# Nanobody mutations against a Bacillales nuclear transport factor 2 family protein

Target sequence: MENITDSFHWSIIGKKSIQGKEKFVENLKQMKNSKVTELNIRNIITHGNTGSVNGTIILGNKKSYAFCDVYNFTSASKKSKIKELTSYVIEIS

Starting nanobody, numbered sequentially like the target: DVQLVESGGGLVQAGGSLRLSCAASGFTFSSYAMYWGRQAPGKGREWVSGIDDDGSIKAYASSVKGRFTISRDNAKNTLYLQMNNLKPEDTALYYCVKGGGGFLYLVPGFNHHHYWGQGTQVTVSS

Modelled complex:
């Protein structure tokens, strides 16, 4: 994961908080193994060192989640890395 | 040295189809999520579609869902975008983007942190 910082922090609001690149990668692998089948992106908004994406995630068991992710970057440059991710996830089915 | 070379653009009538290709080199293609973006005249860059490293998860902007299909051939290091039922508003320079890892949902890195191709022009006439 070359586009995130070594000290990367992931907050899943109301659920858990994950510190560091290695634990982040482990959690992404687990999410992929939980049979996400579809990702629908509604909006992508960027301004300066901040970005946000919202949309829906659909699992193989037909459960679906609305999400909003807020990203903080080290800079606005092409070589910037993501230093922080804040996720708001709500089951909708 | 990451290189991304798009092809397959052209002029097409509304309702028509085009298939875009992106040839990738300089990195392990099969280890990375890939994206298509576009930029229309007078507008900012727009994310169009994404696909994870093994192709198992695909994502689409709402404006193209149901009309565009992303795919990849990891043996050929090539990303594709099948565009059907094209509309004049699809007119844009289309470019592929290398993700920062194998998982699709690092989408905002798309706008701040990337290796971009030079693009291929798609023009849809009414």
């Amino acid at each position: 994961m070359e586009n995130i910082t070594d000290s990367f922090h992931w907050s899943i609001i109301g659920k858990k908080s994950i510190q560091g690149k290695e634990k982040f990668v482990e959690n992404l692998k687990q999410m992929k193994n939980s049979k996400v089948t579809e990702l629908n992106i509604r909006n992508i908004i960027t301004h300066g060192n901040t970005g946000s994406v919202n949309g829906t995630i659909i699992l193989g068991n037909k459960k679906s989640y609305a999400f909003c992710d807020v990203y903080n970057f080290t800079s606005a440059s092409k070589k910037s890395k993501i230093k922080e991710l804040t996720s708001y996830v709500i089951e909708i089915s | 040295d990451v290189q991304l070379v798009e092809s397959g653009g052209g002029l097409v009538q509304a309702g028509g189809s085009l298939r875009l290709s992106c040839a990738a080199s300089g990195f392990t293609f099969s280890s990375y999520a890939m994206y298509w973006g576009r930029q229309a005249p007078g507008k900012g860059r727009e994310w169009v579609s994404g696909i994870d490293d093994d192709g198992s998860i695909k994502a689409y902007a709402s404006s193209v869902k149901g009309r565009f299909t992303i795919s990849r051939d990891n043996a050929k290091n090539t990303l594709y975008l099948q565009m059907n039922n094209l509309k004049p508003e699809d007119t844009a320079l289309y470019y592929c983007v290398k993700g920062g890892g194998g998982f699709l949902y690092l989408v905002p890195g798309f706008n701040h942190h990337h290796y971009w191709g030079q693009g291929t022009q798609v023009t849809v006439s009414s």

All structures and effects on binding described here come from computation rather than experiment.

## CDR3 and the target's strands

The first mutant carries Y105R and N111R in CDR3, and predicted binding is essentially unchanged. Y105 lies against the target's L28, whereas R105 reaches target I57 and F67, forms a salt bridge with D69 and hydrogen-bonds to Y71 through the backbone. R111 adds contact with target T46. These contacts bring no net gain, so the starting design remains the template, the best design so far.

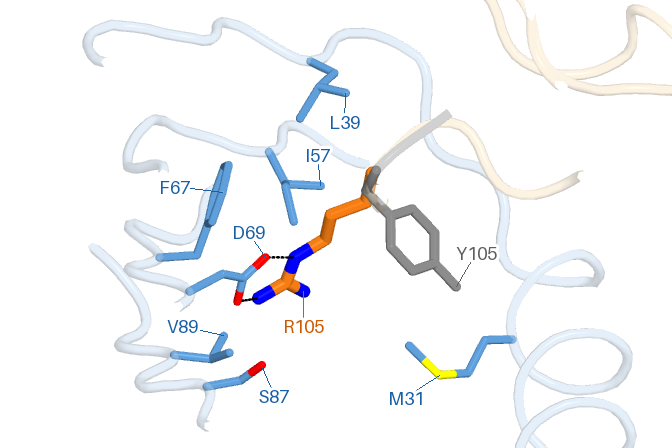
Y105R near target F67 and D69, with the old side chain gray, the new one orange and target residues blue. Only one of the repeated predictions is pictured each time, with dashes for its possible hydrogen bonds; the discussion ignores those that don't recur across predictions.

With V107W and P108Y, the modelled interaction stays about level. W107 covers target V53, Y71 and F73, but Y108 gives up the proline's contact with V53 and Y71, and the binder's H112 leaves F73. The gains and losses may cancel.

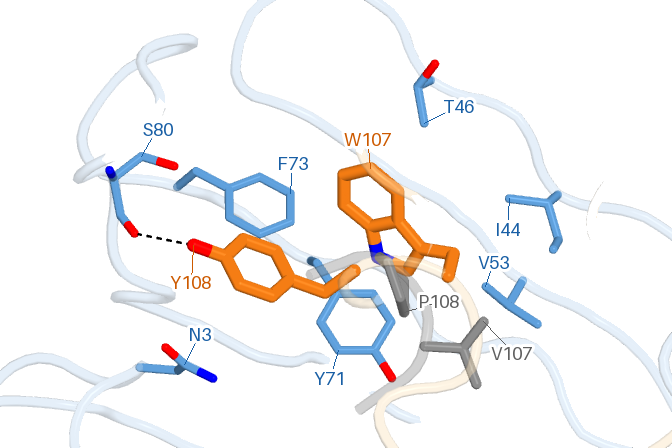
V107W and P108Y with target V53, Y71 and F73.

H113Q also leaves predicted binding much as it is. The histidine only grazes target N3 and K78, while the glutamine hydrogen-bonds to N3. Elsewhere, CDR2 gains contact with target T37 and L39, but framework K65 loses its salt bridge to target E38.

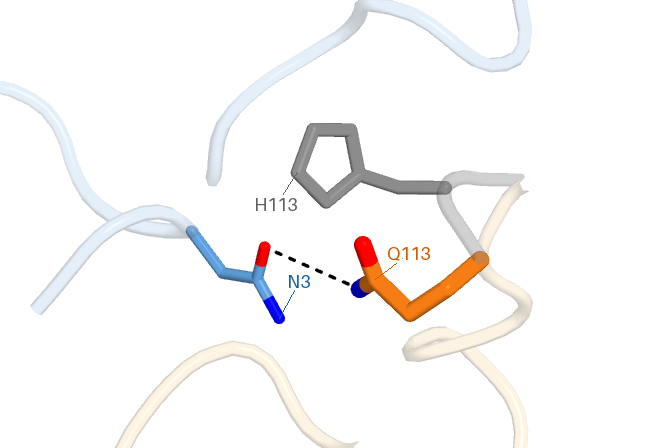
H113Q beside target N3, with the old binder overlaid on the new pose.

## CDR2 and the far end of CDR3

The CDR2 mutant with D52R and I57W is predicted to bind worse. In the template, D52 pairs with target K32, and the binder's I57 rests on target V36. The mutant cannot be placed reliably, so its contacts are unknown. Charge repulsion from K32 and crowding by tryptophan are both plausible causes.

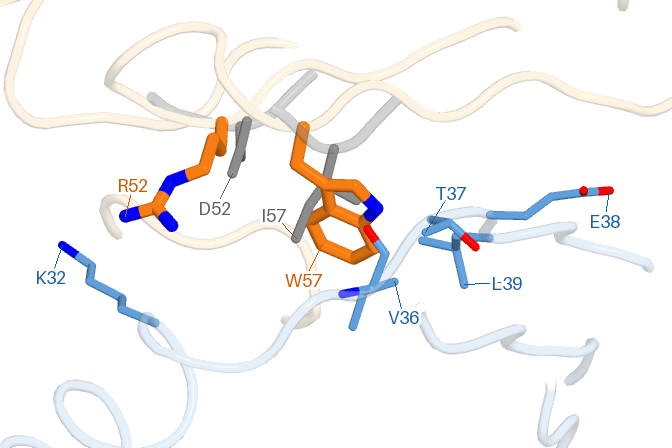
D52R and I57W with target K32 and V36.

Combining K58T in CDR2 with H112Y in CDR3 makes little difference to predicted binding. Either side chain at 58 merely brushes target L39, and tyrosine at 112 leans on target F73 as histidine does. The template is still the starting design.

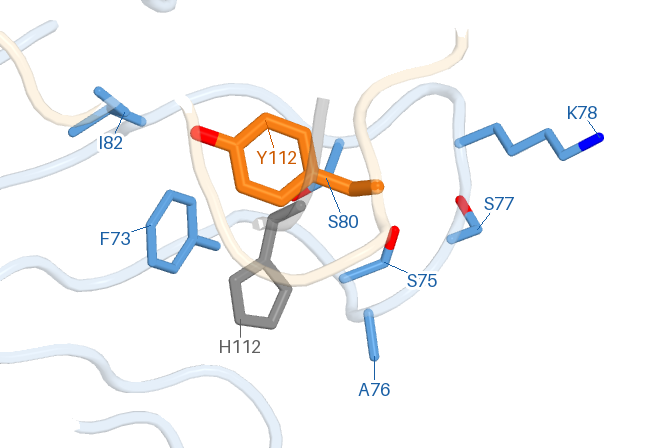
H112Y beside target F73 and residues S75 to K78.

## CDR3 positions 108 and 112

P108G improves predicted binding and becomes the template. The proline sits against target V53 and Y71, while the glycine makes a backbone hydrogen bond to Y71. Glycine has the amide hydrogen that proline lacks, and its flexibility probably helps the loop settle against this strand. The binder's L106 also gains contact with target I82, and H112 with the backbone of target S77.

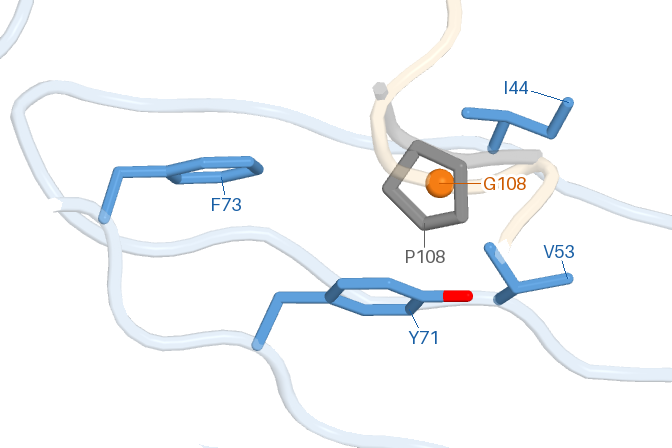
P108G near target V53 and Y71.

With H112R, the modelled interaction gets stronger again, and this mutant takes over as the template. H112 touches target F73 and A76 and hydrogen-bonds to S77 and S80. Arginine keeps F73, S77 and S80, lies along K78 and adds hydrogen bonds to the backbone of G48 and S75. Its long reach and hydrogen-donating tip seem to suit these loop backbones better than a ring does.

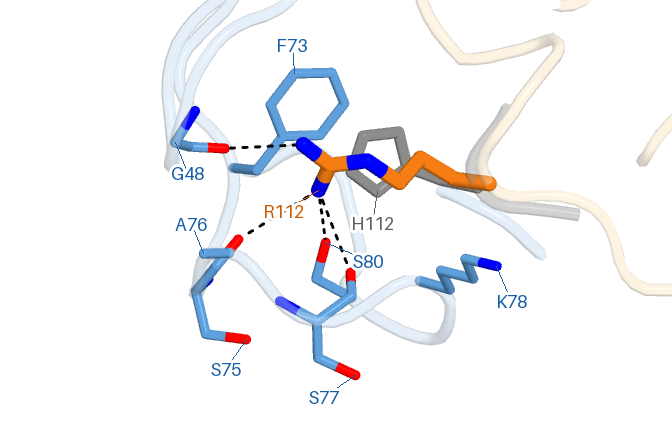
H112R among target G48, F73, S75, S77, K78 and S80.

## CDR2 and the middle of CDR3

D52Y with D54S makes predicted binding much weaker. Both aspartates form salt bridges with target K32, and neither replacement is charged. No dependable pose emerges, so the loss of charge pairing is only a likely explanation.

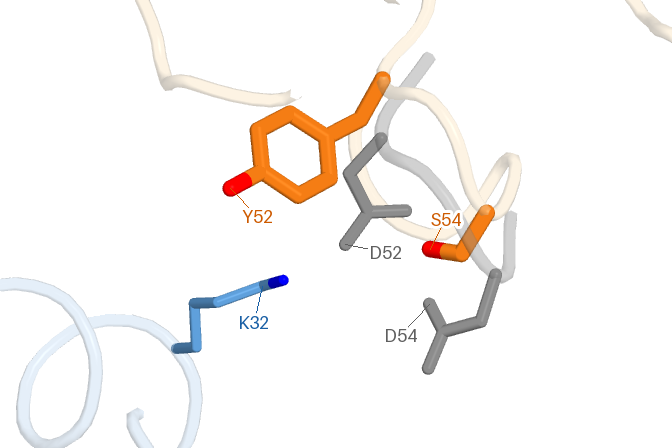
D52Y and D54S beside target K32.

The mutant with Y105H and G108Q is predicted to bind far worse. In the current template, Y105 nestles among target W10, F24, L28 and L85 and hydrogen-bonds to D69 and S87. The mutant shifts on the target, leaving H105 against N3 and Q108 against I82, without the glycine's bond to Y71. Either mutation could drive the shift.

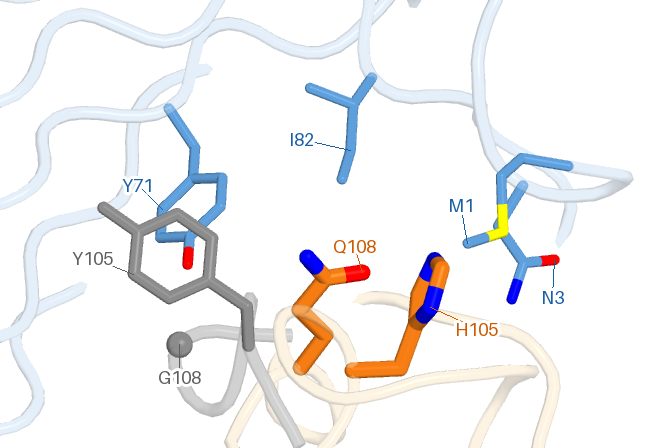
Y105H and G108Q with target N3, Y71 and I82, the old binder overlaid on the new pose.

For Y105G with L106V, predicted binding is greatly reduced. G105 scarcely reaches target N3, and V106 keeps none of the leucine's contacts with target F24, Y71 and I82. The bond from the binder's G108 to Y71 also disappears. Shrinking both side chains probably leaves too little to anchor the loop.

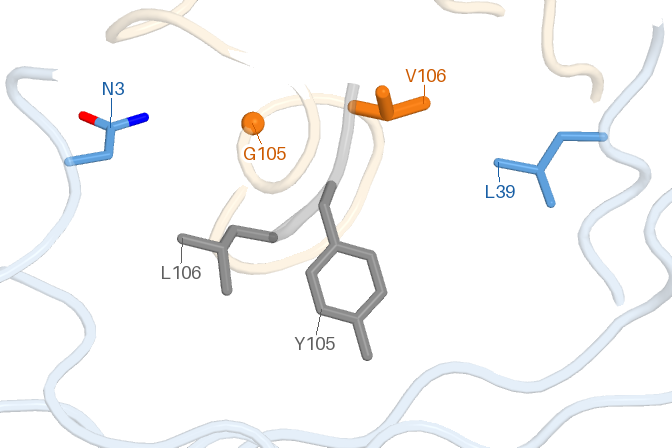
Y105G and L106V with target N3 and L39, the old binder overlaid on the new pose.

I57T with Y105R is predicted to bind far better, and both mutations enter the template. The binder's I57 offers only nonpolar contact with target K32 and V36, whereas T57 hydrogen-bonds to the V36 backbone and touches V36 and T37. R105 lies against target L39 and F67, forms a salt bridge with D69 and makes a backbone hydrogen bond to Y71. The binder's F103 gains contact with target F24 and M31.

Y105R brings no net gain in the first mutant, where it accompanies N111R on the starting design. The gain here may therefore come from T57, from the reshaped CDR3, or from their combination.

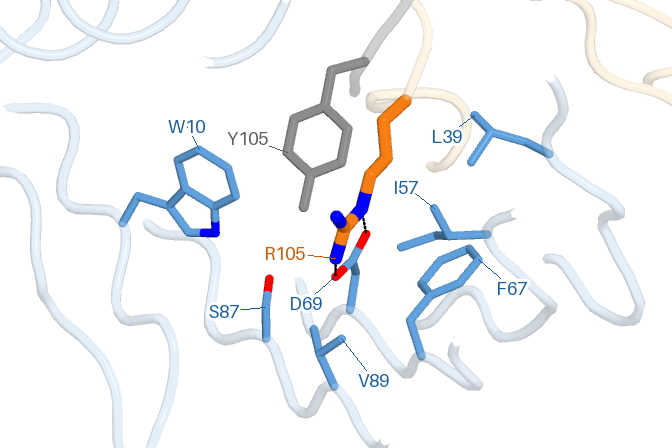
Y105R near target L39, F67 and D69.

## The target's N-terminus and the area around Y71

G100D sharply weakens the modelled interaction. G100 pairs backbone to backbone with target E2, but D100 bonds to N3 instead. The binder's Y32 loses its packing on E2, and its K58 and Y60 lose backbone bonds to target T37 and L39. An acidic side chain near E2 may be unwelcome, or the loop may need glycine's flexibility.

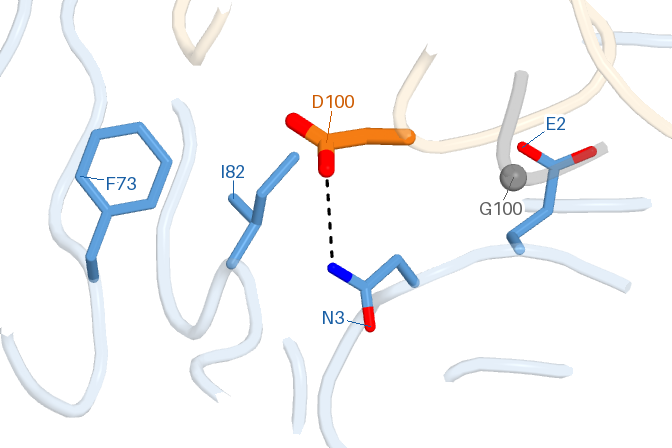
G100D beside target E2 and N3.

With D52E and G108S, predicted binding is much weaker. E52 retains the salt bridge to target K32, but S108 no longer bonds to target Y71. The binder's V107 also loses its hold on target I44 and Y71. These losses point toward position 108, although the longer acid at 52 may contribute.

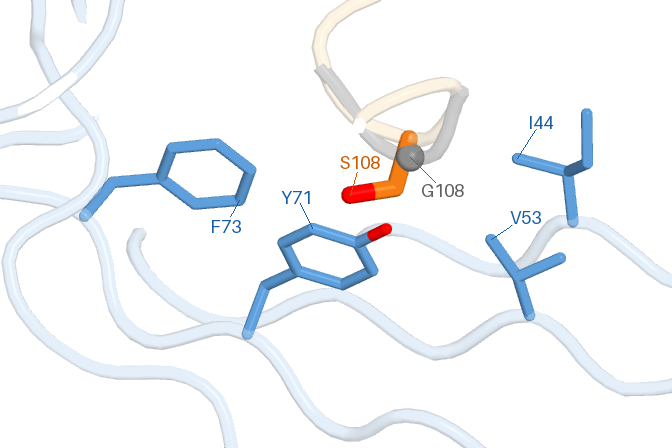
G108S near target I44, V53 and Y71.

The mutant pairing V107F with H113Y is predicted to bind much worse. F107 keeps the backbone bond to target Y71 but turns from I44 and V53 toward I4, F24 and I82. Y113 rests on target F73, abandoning the histidine's contacts with E2, K78, K79 and K81. The binder's Y32 also leaves E2, suggesting that the larger rings disturb the wider fit.

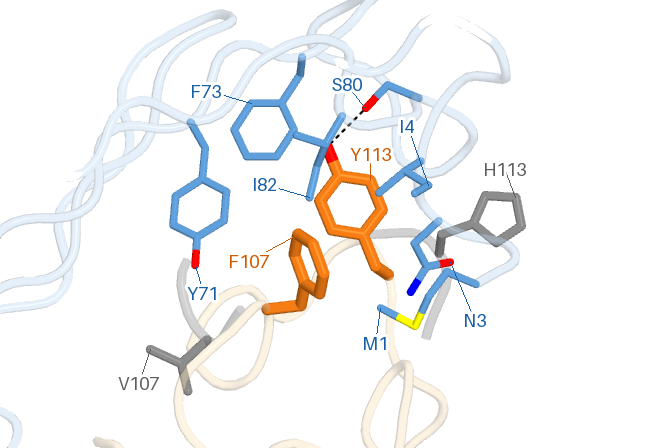
V107F and H113Y with target I4, Y71, F73 and I82.

G101T reduces predicted binding. The glycine lightly touches target M1 and N3, and threonine packs against M1. However, the binder's Y32 loses target E2, and V107 loses its bond to target Y71. A branched side chain may restrict the loop here.

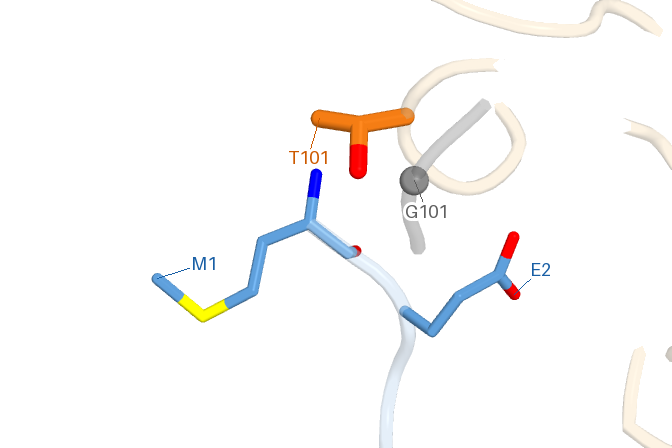
G101T beside target M1 and E2.

V107I with H113L gives stronger predicted binding, and both mutations are kept. I107 preserves the contacts with target I44 and Y71 while exchanging V53 for I41, so a slightly longer aliphatic side chain appears to fit. L113 gives up the histidine's contacts and only skims target N3, while the binder's R112 regains a bond to the backbone of target S77. The contacts do not reveal which mutation is responsible.

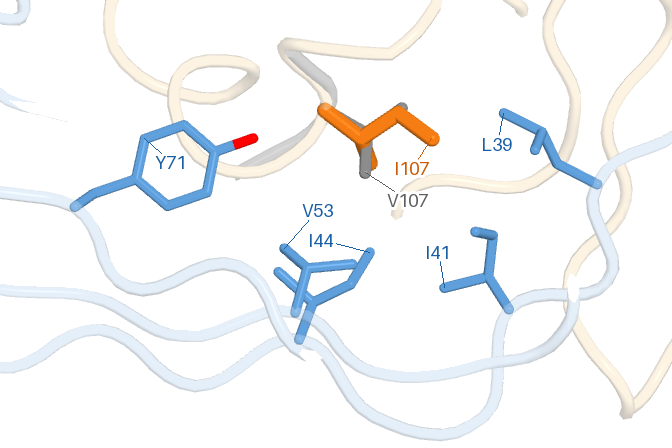
V107I among target I41, I44, V53 and Y71.

## The resulting interface

This last template is the best design overall. It carries I57T, Y105R, V107I, P108G, H112R and H113L, has a confidently modelled interface and is predicted to bind far better than the starting nanobody.

Final sequence: DVQLVESGGGLVQAGGSLRLSCAASGFTFSSYAMYWGRQAPGKGREWVSGIDDDGSTKAYASSVKGRFTISRDNAKNTLYLQMNNLKPEDTALYYCVKGGGGFLRLIGGFNRLHYWGQGTQVTVSS

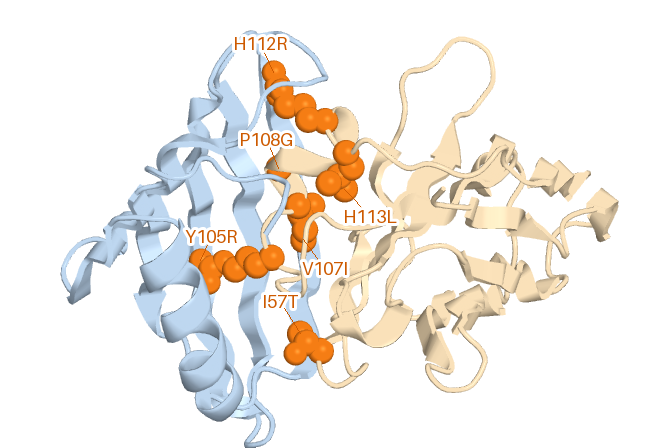
The final complex, with the target pale blue, the binder pale orange and the mutated side chains as orange spheres.

The predictions favor a CDR3 that combines nonpolar packing with backbone hydrogen bonds. The binder's F103 meets target W10, F24, L28 and M31, while L104, L106 and I107 cover target L39, I82, I41 and I44. Arginine at 105 complements target D69, though its benefit is not isolated. Glycine at 108 bonds to target Y71, and arginine at 112 engages the backbone of target G48 and S75 to S77.

Outside CDR3, the favored design keeps aspartates at 52, 53 and 54 facing target K32, and a small polar threonine at 57 beside target V36. The backbone of binder residues 58, 60 and 62 pairs with the target strand from T37 to I41, supported by W47 on I41 and I44 and by K65 on E38. Target E2 is held by the binder's Y32, K98 and G100.

The predictions argue against replacing the glycines at 100 and 101 and, less cleanly because those mutations come in pairs, the glycine at 108. They also disfavor removing the CDR2 charges, shrinking 105 and 106 together, or placing large rings at both 107 and 113. A new contact is of little use if making it pulls the rest of the binder away.